# Nanobody mutations at the C-terminal surface of argininosuccinate lyase

The nanobody covered a patch of β-strands and an adjoining loop near the C-terminus of its target, a sequence from Acidobacteriota annotated as argininosuccinate lyase and possibly representing one domain. The strands presented hydrophobic side chains and accessible backbone groups, while the loop carried positive charge. All structures and effects on binding described here came from computation rather than experiment.

Target sequence: MRSIIKMALMALLTAGIFYLPGVTTAEVSAQAAQDFTVVNKTGIEIYALYVSPNTSDDWGDDILGADTLANNDELDIVFDRKEKATYWDIRIEDKDGNYIEWDKFNLRKISKITLFYKNRKPTAVVE

Starting nanobody sequence: QVQLQESGGGLVQAGGSLRLSCAASGNTSGLDSMGWYRQAPGKEREFVAAANRQGTAVYADSVKGRFTISRDNAKNTVYLQMNSLKPEDTAVYYCASTGTEYWGQGTQVTVSS

In the starting model, the binder's CDR2 lay across the strands through Asn52, Gln54, Thr56 and Val58. Ser33 in CDR1 hydrogen-bonded to the backbone of target Val126, and framework Phe47 rested against target Glu127. Every mutation was in the binder, and each design was compared with the parent sequence, meaning the best one up to that point.

## T100S + E101G

Thr100 and Glu101 in CDR3 both grazed target Lys109. Changing them to serine and glycine made predicted binding far weaker, and the nanobody could not be placed reliably. Losing a negative charge near the lysine, or loosening the loop with glycine, may have contributed, but the two mutations were not separated.

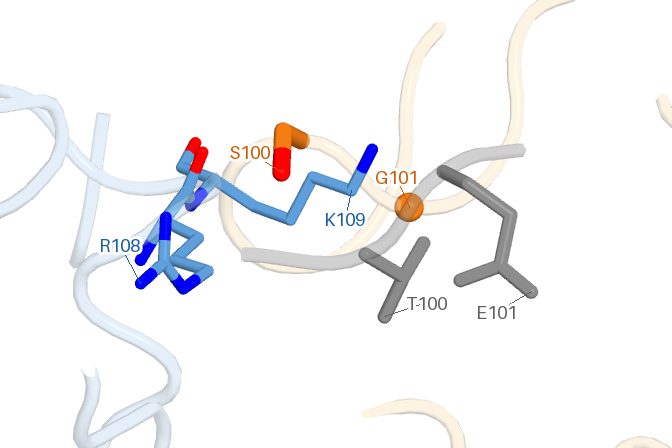
T100S + E101G overlaid on the parent's pose, with old side chains in gray, new ones in orange, and target Arg108 and Lys109 in blue. These views use one predicted model apiece and draw its polar contacts as dashes; only those that persist from model to model count as bonds in the text.

## N52V

Asn52 in CDR2 hydrogen-bonded to target Thr123 and the backbone of Ala124, and lay against Ala124 and Val125. With valine here, the design was a far poorer predicted binder. No dependable binding geometry emerged, probably because valine lacks the amide that made those hydrogen bonds.

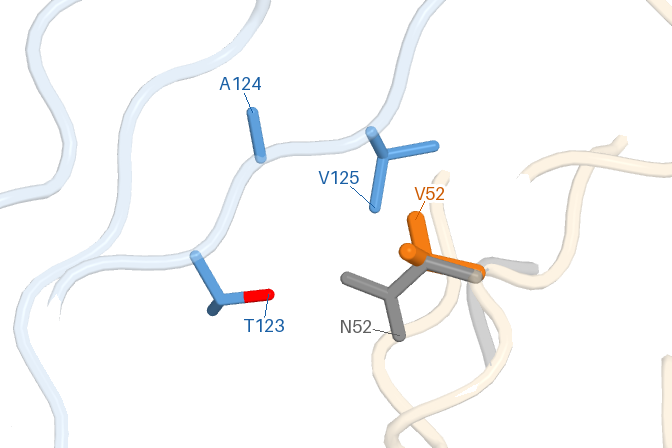
N52V overlaid on the parent's pose beside target Thr123, Ala124 and Val125.

## G99D + T100N

Aspartate replaced Gly99, which brushed target Lys109, Ile110 and Val126, and asparagine replaced its CDR3 neighbor Thr100, which grazed Lys109. Predicted binding was weaker. Asp99 kept the same faint contacts and Asn100 gained a hydrogen bond to the backbone of target Lys109, so the contacts did not explain the decline. The loop may have needed glycine's conformational freedom.

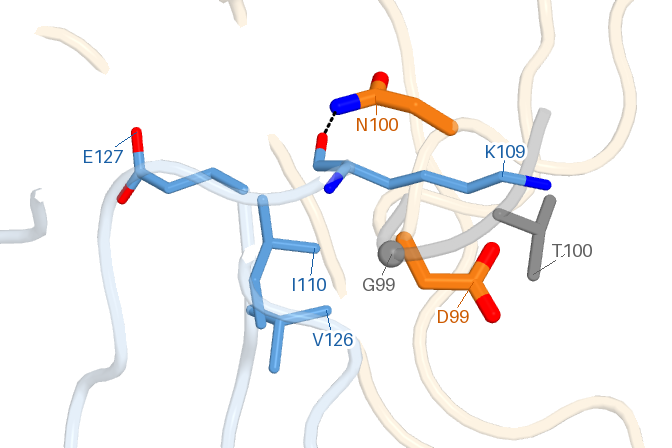
G99D + T100N with target Lys109, Ile110, Val126 and Glu127.

## A51V + T98L

This design enlarged Ala51 in CDR2 and Thr98 in CDR3, which had only marginal contact with target Val125 and Val126, respectively. It was a poorer predicted binder. Val51 made no consistent contact, and Leu98 still only skimmed Val126. The added hydrophobic bulk apparently found no useful surface to bury.

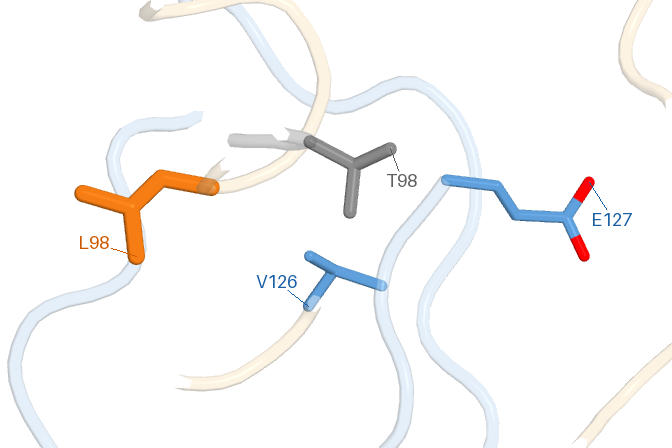
T98L with target Val126 and Glu127.

## N52I

Isoleucine took the place of Asn52, the CDR2 residue hydrogen-bonded to target Thr123 and the Ala124 backbone. Predicted binding became much weaker, and the arrangement of the complex was uncertain. As with valine, a branched hydrocarbon seemed unable to stand in for a polar group facing the target's backbone.

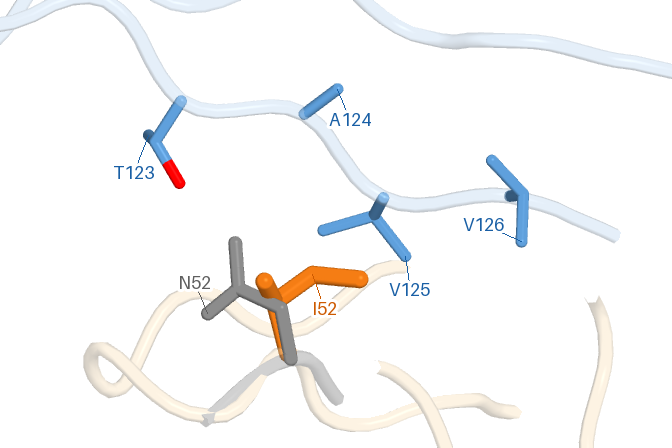
N52I overlaid on the parent's pose along target Thr123 to Val126.

## G99H

Gly99, in light contact with target Lys109, Ile110 and Val126, was changed to histidine alone. The result was a far poorer predicted binder with no reliable placement. Glycine's faint contacts need not have meant spare room: a ring here may have crowded the target or reshaped CDR3.

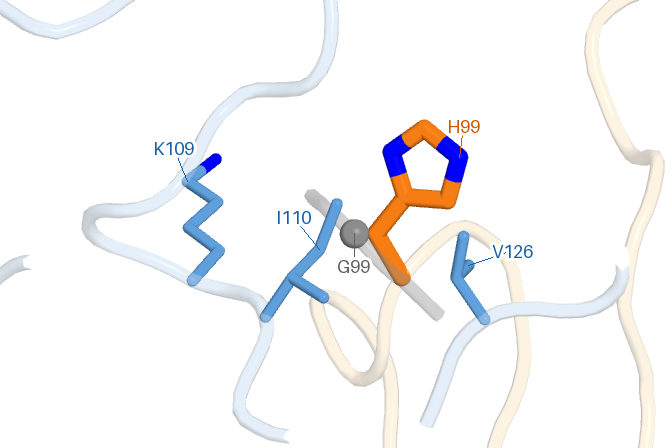
G99H with target Lys109, Ile110 and Val126.

## S33R + T56K

Ser33 in CDR1 sat against target Val126 and hydrogen-bonded to its backbone, while Thr56 in CDR2 rested on target Phe116 and Val125. With arginine and lysine in their places, predicted binding was far weaker. The model gave no trustworthy contacts. Long, charged side chains plausibly suited these close, largely hydrophobic sites poorly, although either mutation could have been responsible.

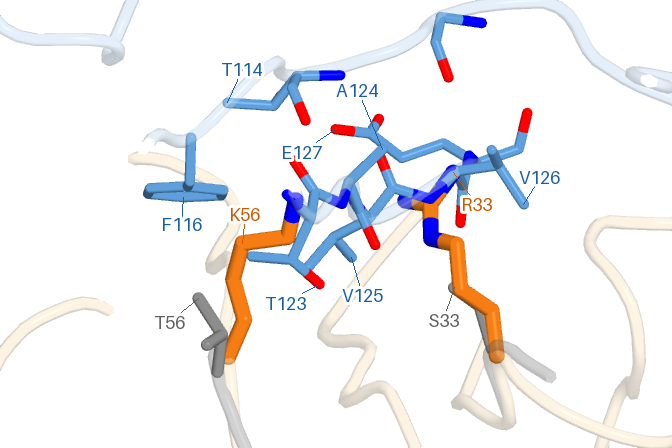
S33R + T56K overlaid on the parent's pose, with target residues including Phe116, Val125 and Val126.

## Q54F

Gln54 in CDR2 formed a hydrogen bond to target Thr123. Substituting phenylalanine gave a poorer predicted binder. The ring lay against target Lys121 and Thr123 but could not keep the hydrogen bond, suggesting that nonpolar contact did not repay the loss at this polar edge of the site.

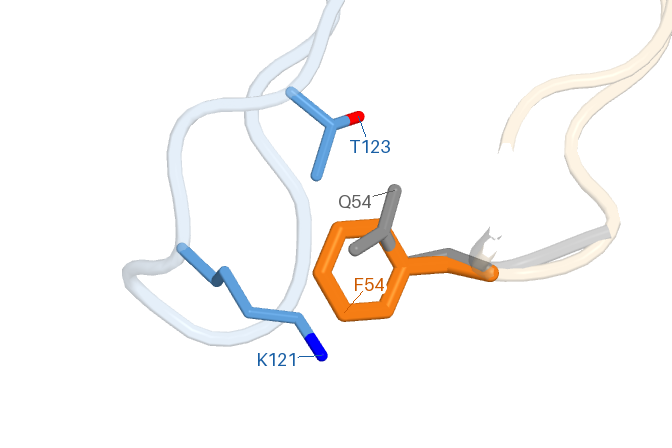
Q54F with target Lys121 and Thr123.

## G99L + T100H

Leucine and histidine replaced Gly99 and Thr100 in CDR3. Both original residues had grazed target Lys109, and the glycine also approached Ile110 and Val126. Predicted binding was much weaker, with no well-defined complex. This fitted a need for glycine at position 99, though His100 may have added to the loss.

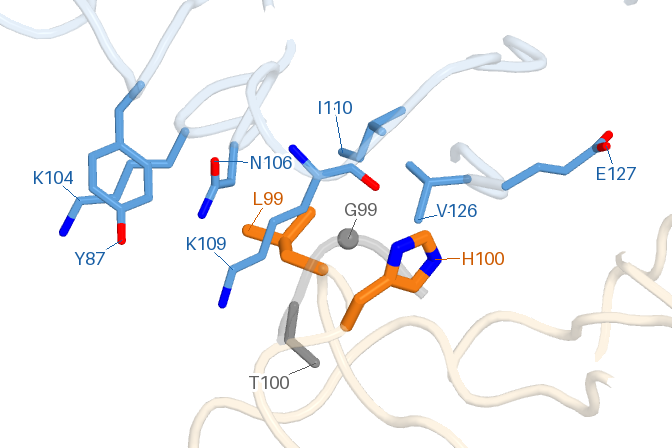
G99L + T100H with target residues including Asn106, Lys109, Ile110 and Val126.

## G99W

Here tryptophan replaced Gly99, next to target Lys109, Ile110 and Val126. The design was a much poorer predicted binder, and its position on the target was unresolved. Together with G99H, it suggested that this part of CDR3 could not accommodate a large ring, even beside hydrophobic target residues.

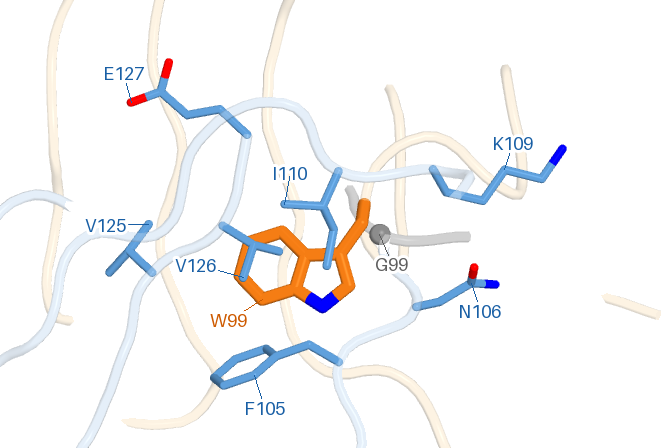
G99W overlaid on the parent's pose, with target residues including Lys109, Ile110 and Val126.

## V58S

Val58 in CDR2 nestled among target Thr114, Phe116, Val125 and Glu127. Predicted binding was far weaker with serine. Ser58 retained contact only with Val125, and a new contact between binder Thr56 and target Thr123 did not compensate. The smaller, polar side chain probably left this hydrophobic patch poorly covered.

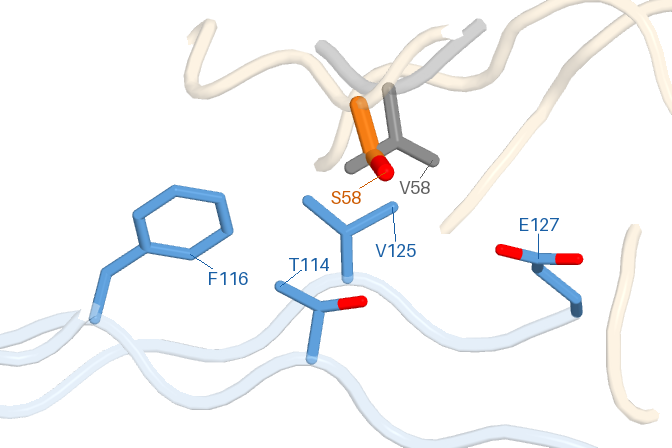
V58S with target Thr114, Phe116, Val125 and Glu127.

## T98M + T100Y

The CDR3 residues Thr98 and Thr100, which skimmed target Val126 and Lys109 respectively, became methionine and tyrosine. This produced a far poorer predicted binder whose contacts could not be assigned with confidence. The larger side chains may have kept the loop from settling against the target, but their separate effects were unknown.

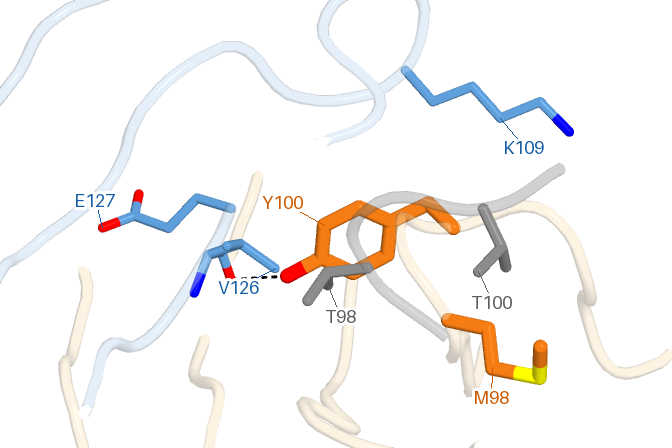
T98M + T100Y with target Lys109, Val126 and Glu127.

## T98D + T100S

Aspartate replaced Thr98, at the fringe of target Val126, and serine replaced Thr100, at the fringe of target Lys109. Predicted binding was stronger, and this design became the parent sequence.

Ser100 hydrogen-bonded to the backbone of target Lys109 through both its own backbone and its side chain, and binder Glu101 gained a hydrogen bond to target Asn106. Asp98 made only light contact with target Lys109, Ile110 and Val126, but its negative charge may have helped draw CDR3 toward the basic loop. Neither mutation was tested alone, and the opposite outcome of T100S + E101G showed that serine was no guarantee of improvement.

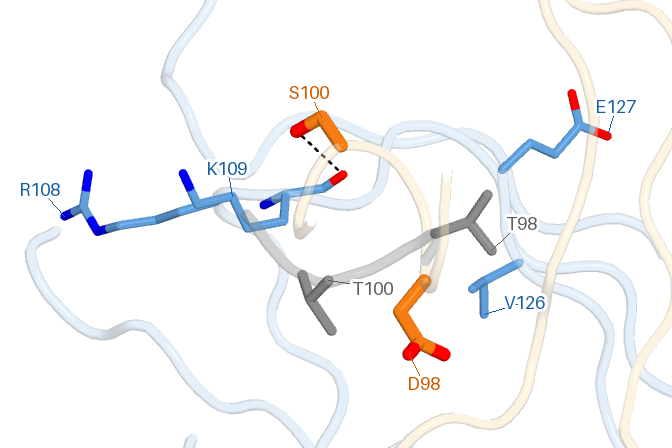
T98D + T100S with target Arg108, Lys109, Val126 and Glu127.

## N52K

In the new parent sequence, Asn52 hydrogen-bonded to the backbone of target Ala124 and leaned on Val125. Lysine at this position made a far poorer predicted binder with no dependable orientation. Although lysine can donate hydrogen bonds, it was probably too long to reproduce the geometry of asparagine's short, neutral amide.

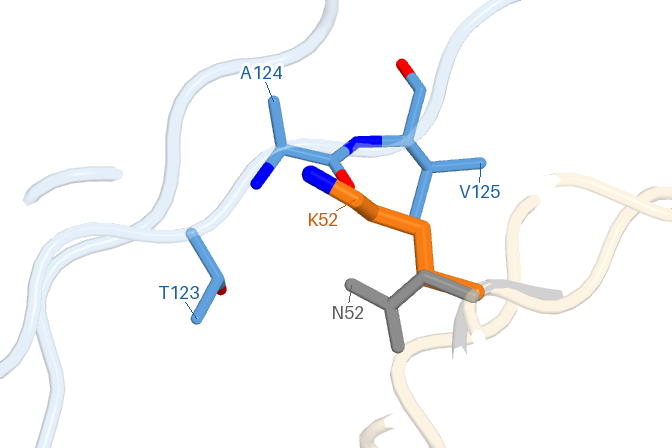
N52K overlaid on the parent's pose beside target Thr123, Ala124 and Val125.

## S33N + V58L

Ser33, hydrogen-bonded to the backbone of target Val126, became asparagine, while Val58, seated on target Thr114, Phe116 and Val125, became leucine. Predicted binding was much weaker.

Asn33 preserved the serine's contacts, but Leu58 reached only Val125. Binder Asn52 regained its hydrogen bond to target Thr123, whereas Ser100 lost its backbone-to-backbone bond with target Lys109 and Glu101 lost its bond to target Asn106. A poorly fitting leucine may have shifted the whole nanobody, though Asn33 could also have contributed.

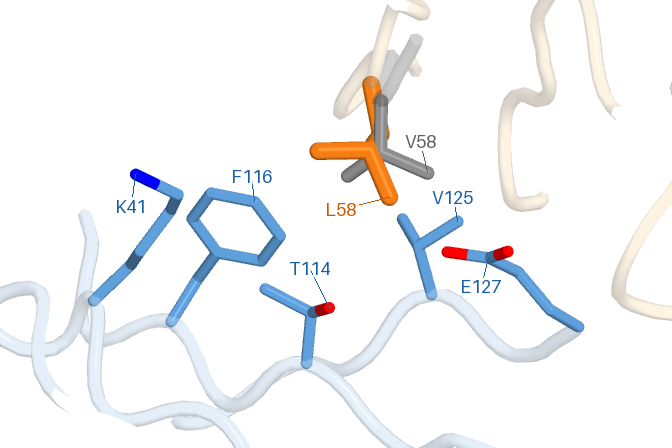
V58L with target residues including Thr114, Phe116 and Val125.

## N52H + G99R

Histidine replaced Asn52, which bonded to the backbone of target Ala124, and arginine replaced Gly99, which now brushed target Lys109, Val126 and Glu127. The design was a much poorer predicted binder and could not be positioned reliably. Both sites had been sensitive to single mutations, so either larger side chain might have disrupted the fit.

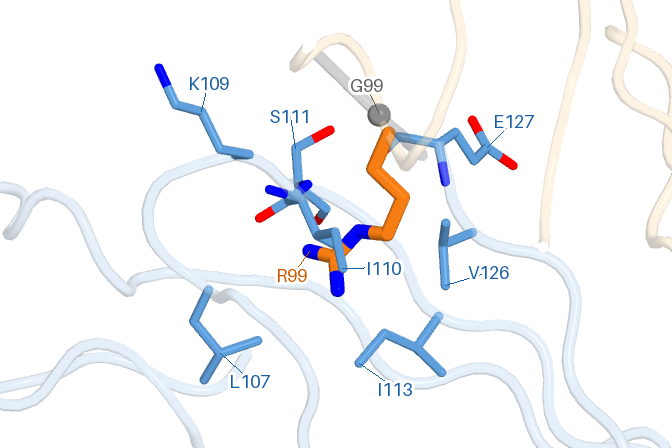
G99R overlaid on the parent's pose, with target residues including Lys109, Ile110, Val126 and Glu127.

## D98A + G99A

Asp98 lightly touched target Lys109, Ile110 and Val126, and Gly99 grazed Lys109, Val126 and Glu127. With alanine at both positions, predicted binding was far weaker.

Ala98 only skimmed Val126, while Ala99 pressed against Lys109 and Ile110. Meanwhile, the hydrogen bonds from binder Ser100 to target Lys109 and from binder Glu101 to target Asn106 disappeared. Removing the charge or adding a methyl group at position 99 may have moved CDR3 out of alignment.

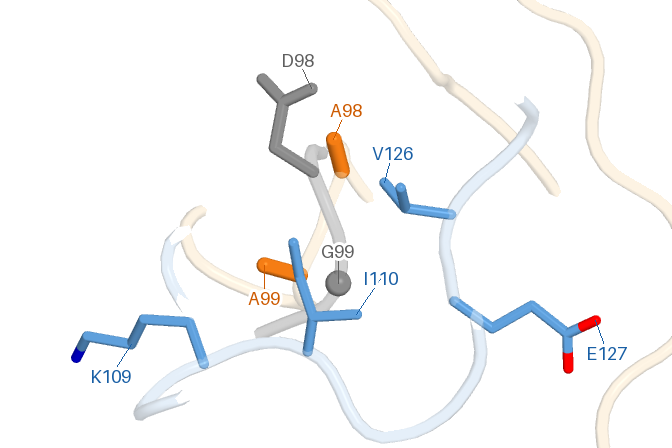
D98A + G99A with target Lys109, Ile110, Val126 and Glu127.

## T56S

Thr56 in CDR2 rested on target Phe116 and Val125. Changing it to serine, which keeps the hydroxyl and drops a methyl group, gave a better predicted binder, and the mutation was carried forward.

Ser56 stayed against Phe116 but no longer contacted Val125, while binder Asn52 recovered close contact with target Ala124. Trimming the side chain may have let CDR2 settle more comfortably on the strands, although the small change in contacts did not establish this.

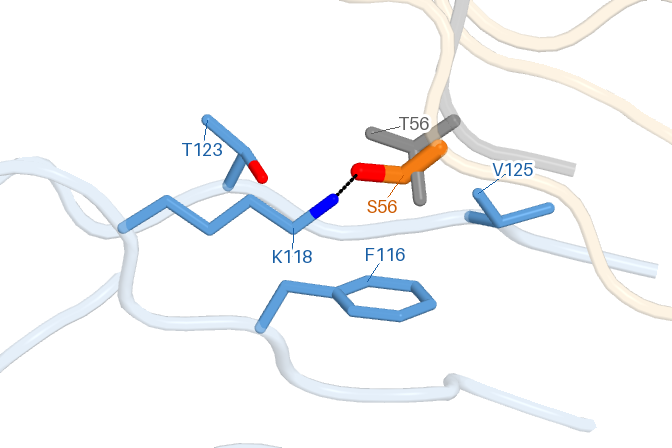
T56S with target Phe116, Lys118, Thr123 and Val125.

## D32W + A50L

Asp32 in CDR1 grazed target Ala124, and Ala50 in CDR2 lay just within reach of target Val125 and Val126. Replacing them with tryptophan and leucine made predicted binding much weaker. No reliable complex was obtained. Extra bulk at either position may have held the binder away from the target's last strand.

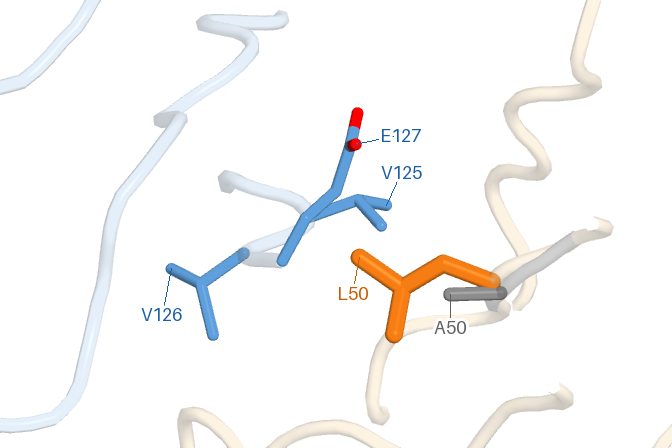
A50L overlaid on the parent's pose beside target Val125, Val126 and Glu127.

## T56S + T98D + T100S in the complex

The best design overall carried T56S + T98D + T100S. It was a far better predicted binder than the starting nanobody, and its interface was modelled with confidence.

Final nanobody sequence: QVQLQESGGGLVQAGGSLRLSCAASGNTSGLDSMGWYRQAPGKEREFVAAANRQGSAVYADSVKGRFTISRDNAKNTVYLQMNSLKPEDTAVYYCASDGSEYWGQGTQVTVSS

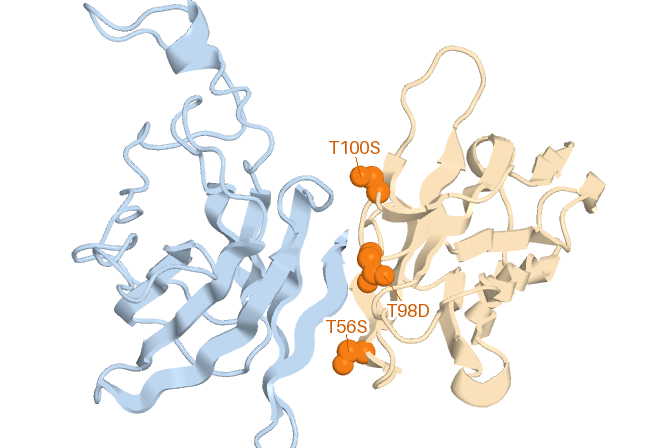
The whole final complex, with the target in pale blue, the binder in pale orange and the side chains changed by T56S + T98D + T100S as orange spheres.

## What the predictions favored

The predictions favored short polar side chains that could reach the target's backbone: binder Ser33 at target Val126, Asn52 at target Ala124, and Ser100 at target Lys109. Around these, binder Val58 covered the patch containing target Phe116 and Val125, where a compact hydrophobic residue appeared to fit best. Serine was preferred to threonine at binder position 56, and glutamine to phenylalanine at position 54 beside target Thr123. Framework Phe47 contacted target Glu127 but was never varied. In CDR3, the favored combination was an acidic Asp98, an unchanged Gly99 and a small Ser100, with Glu101 retained.

The clearest changes to avoid were replacing Asn52, giving position 99 a side chain, and making position 58 small and polar. Every design that introduced an aromatic, large aliphatic or long basic residue had weaker predicted binding. This surface appeared to reward small residues that let the binder's loops come close enough to hydrogen-bond with the target's backbone.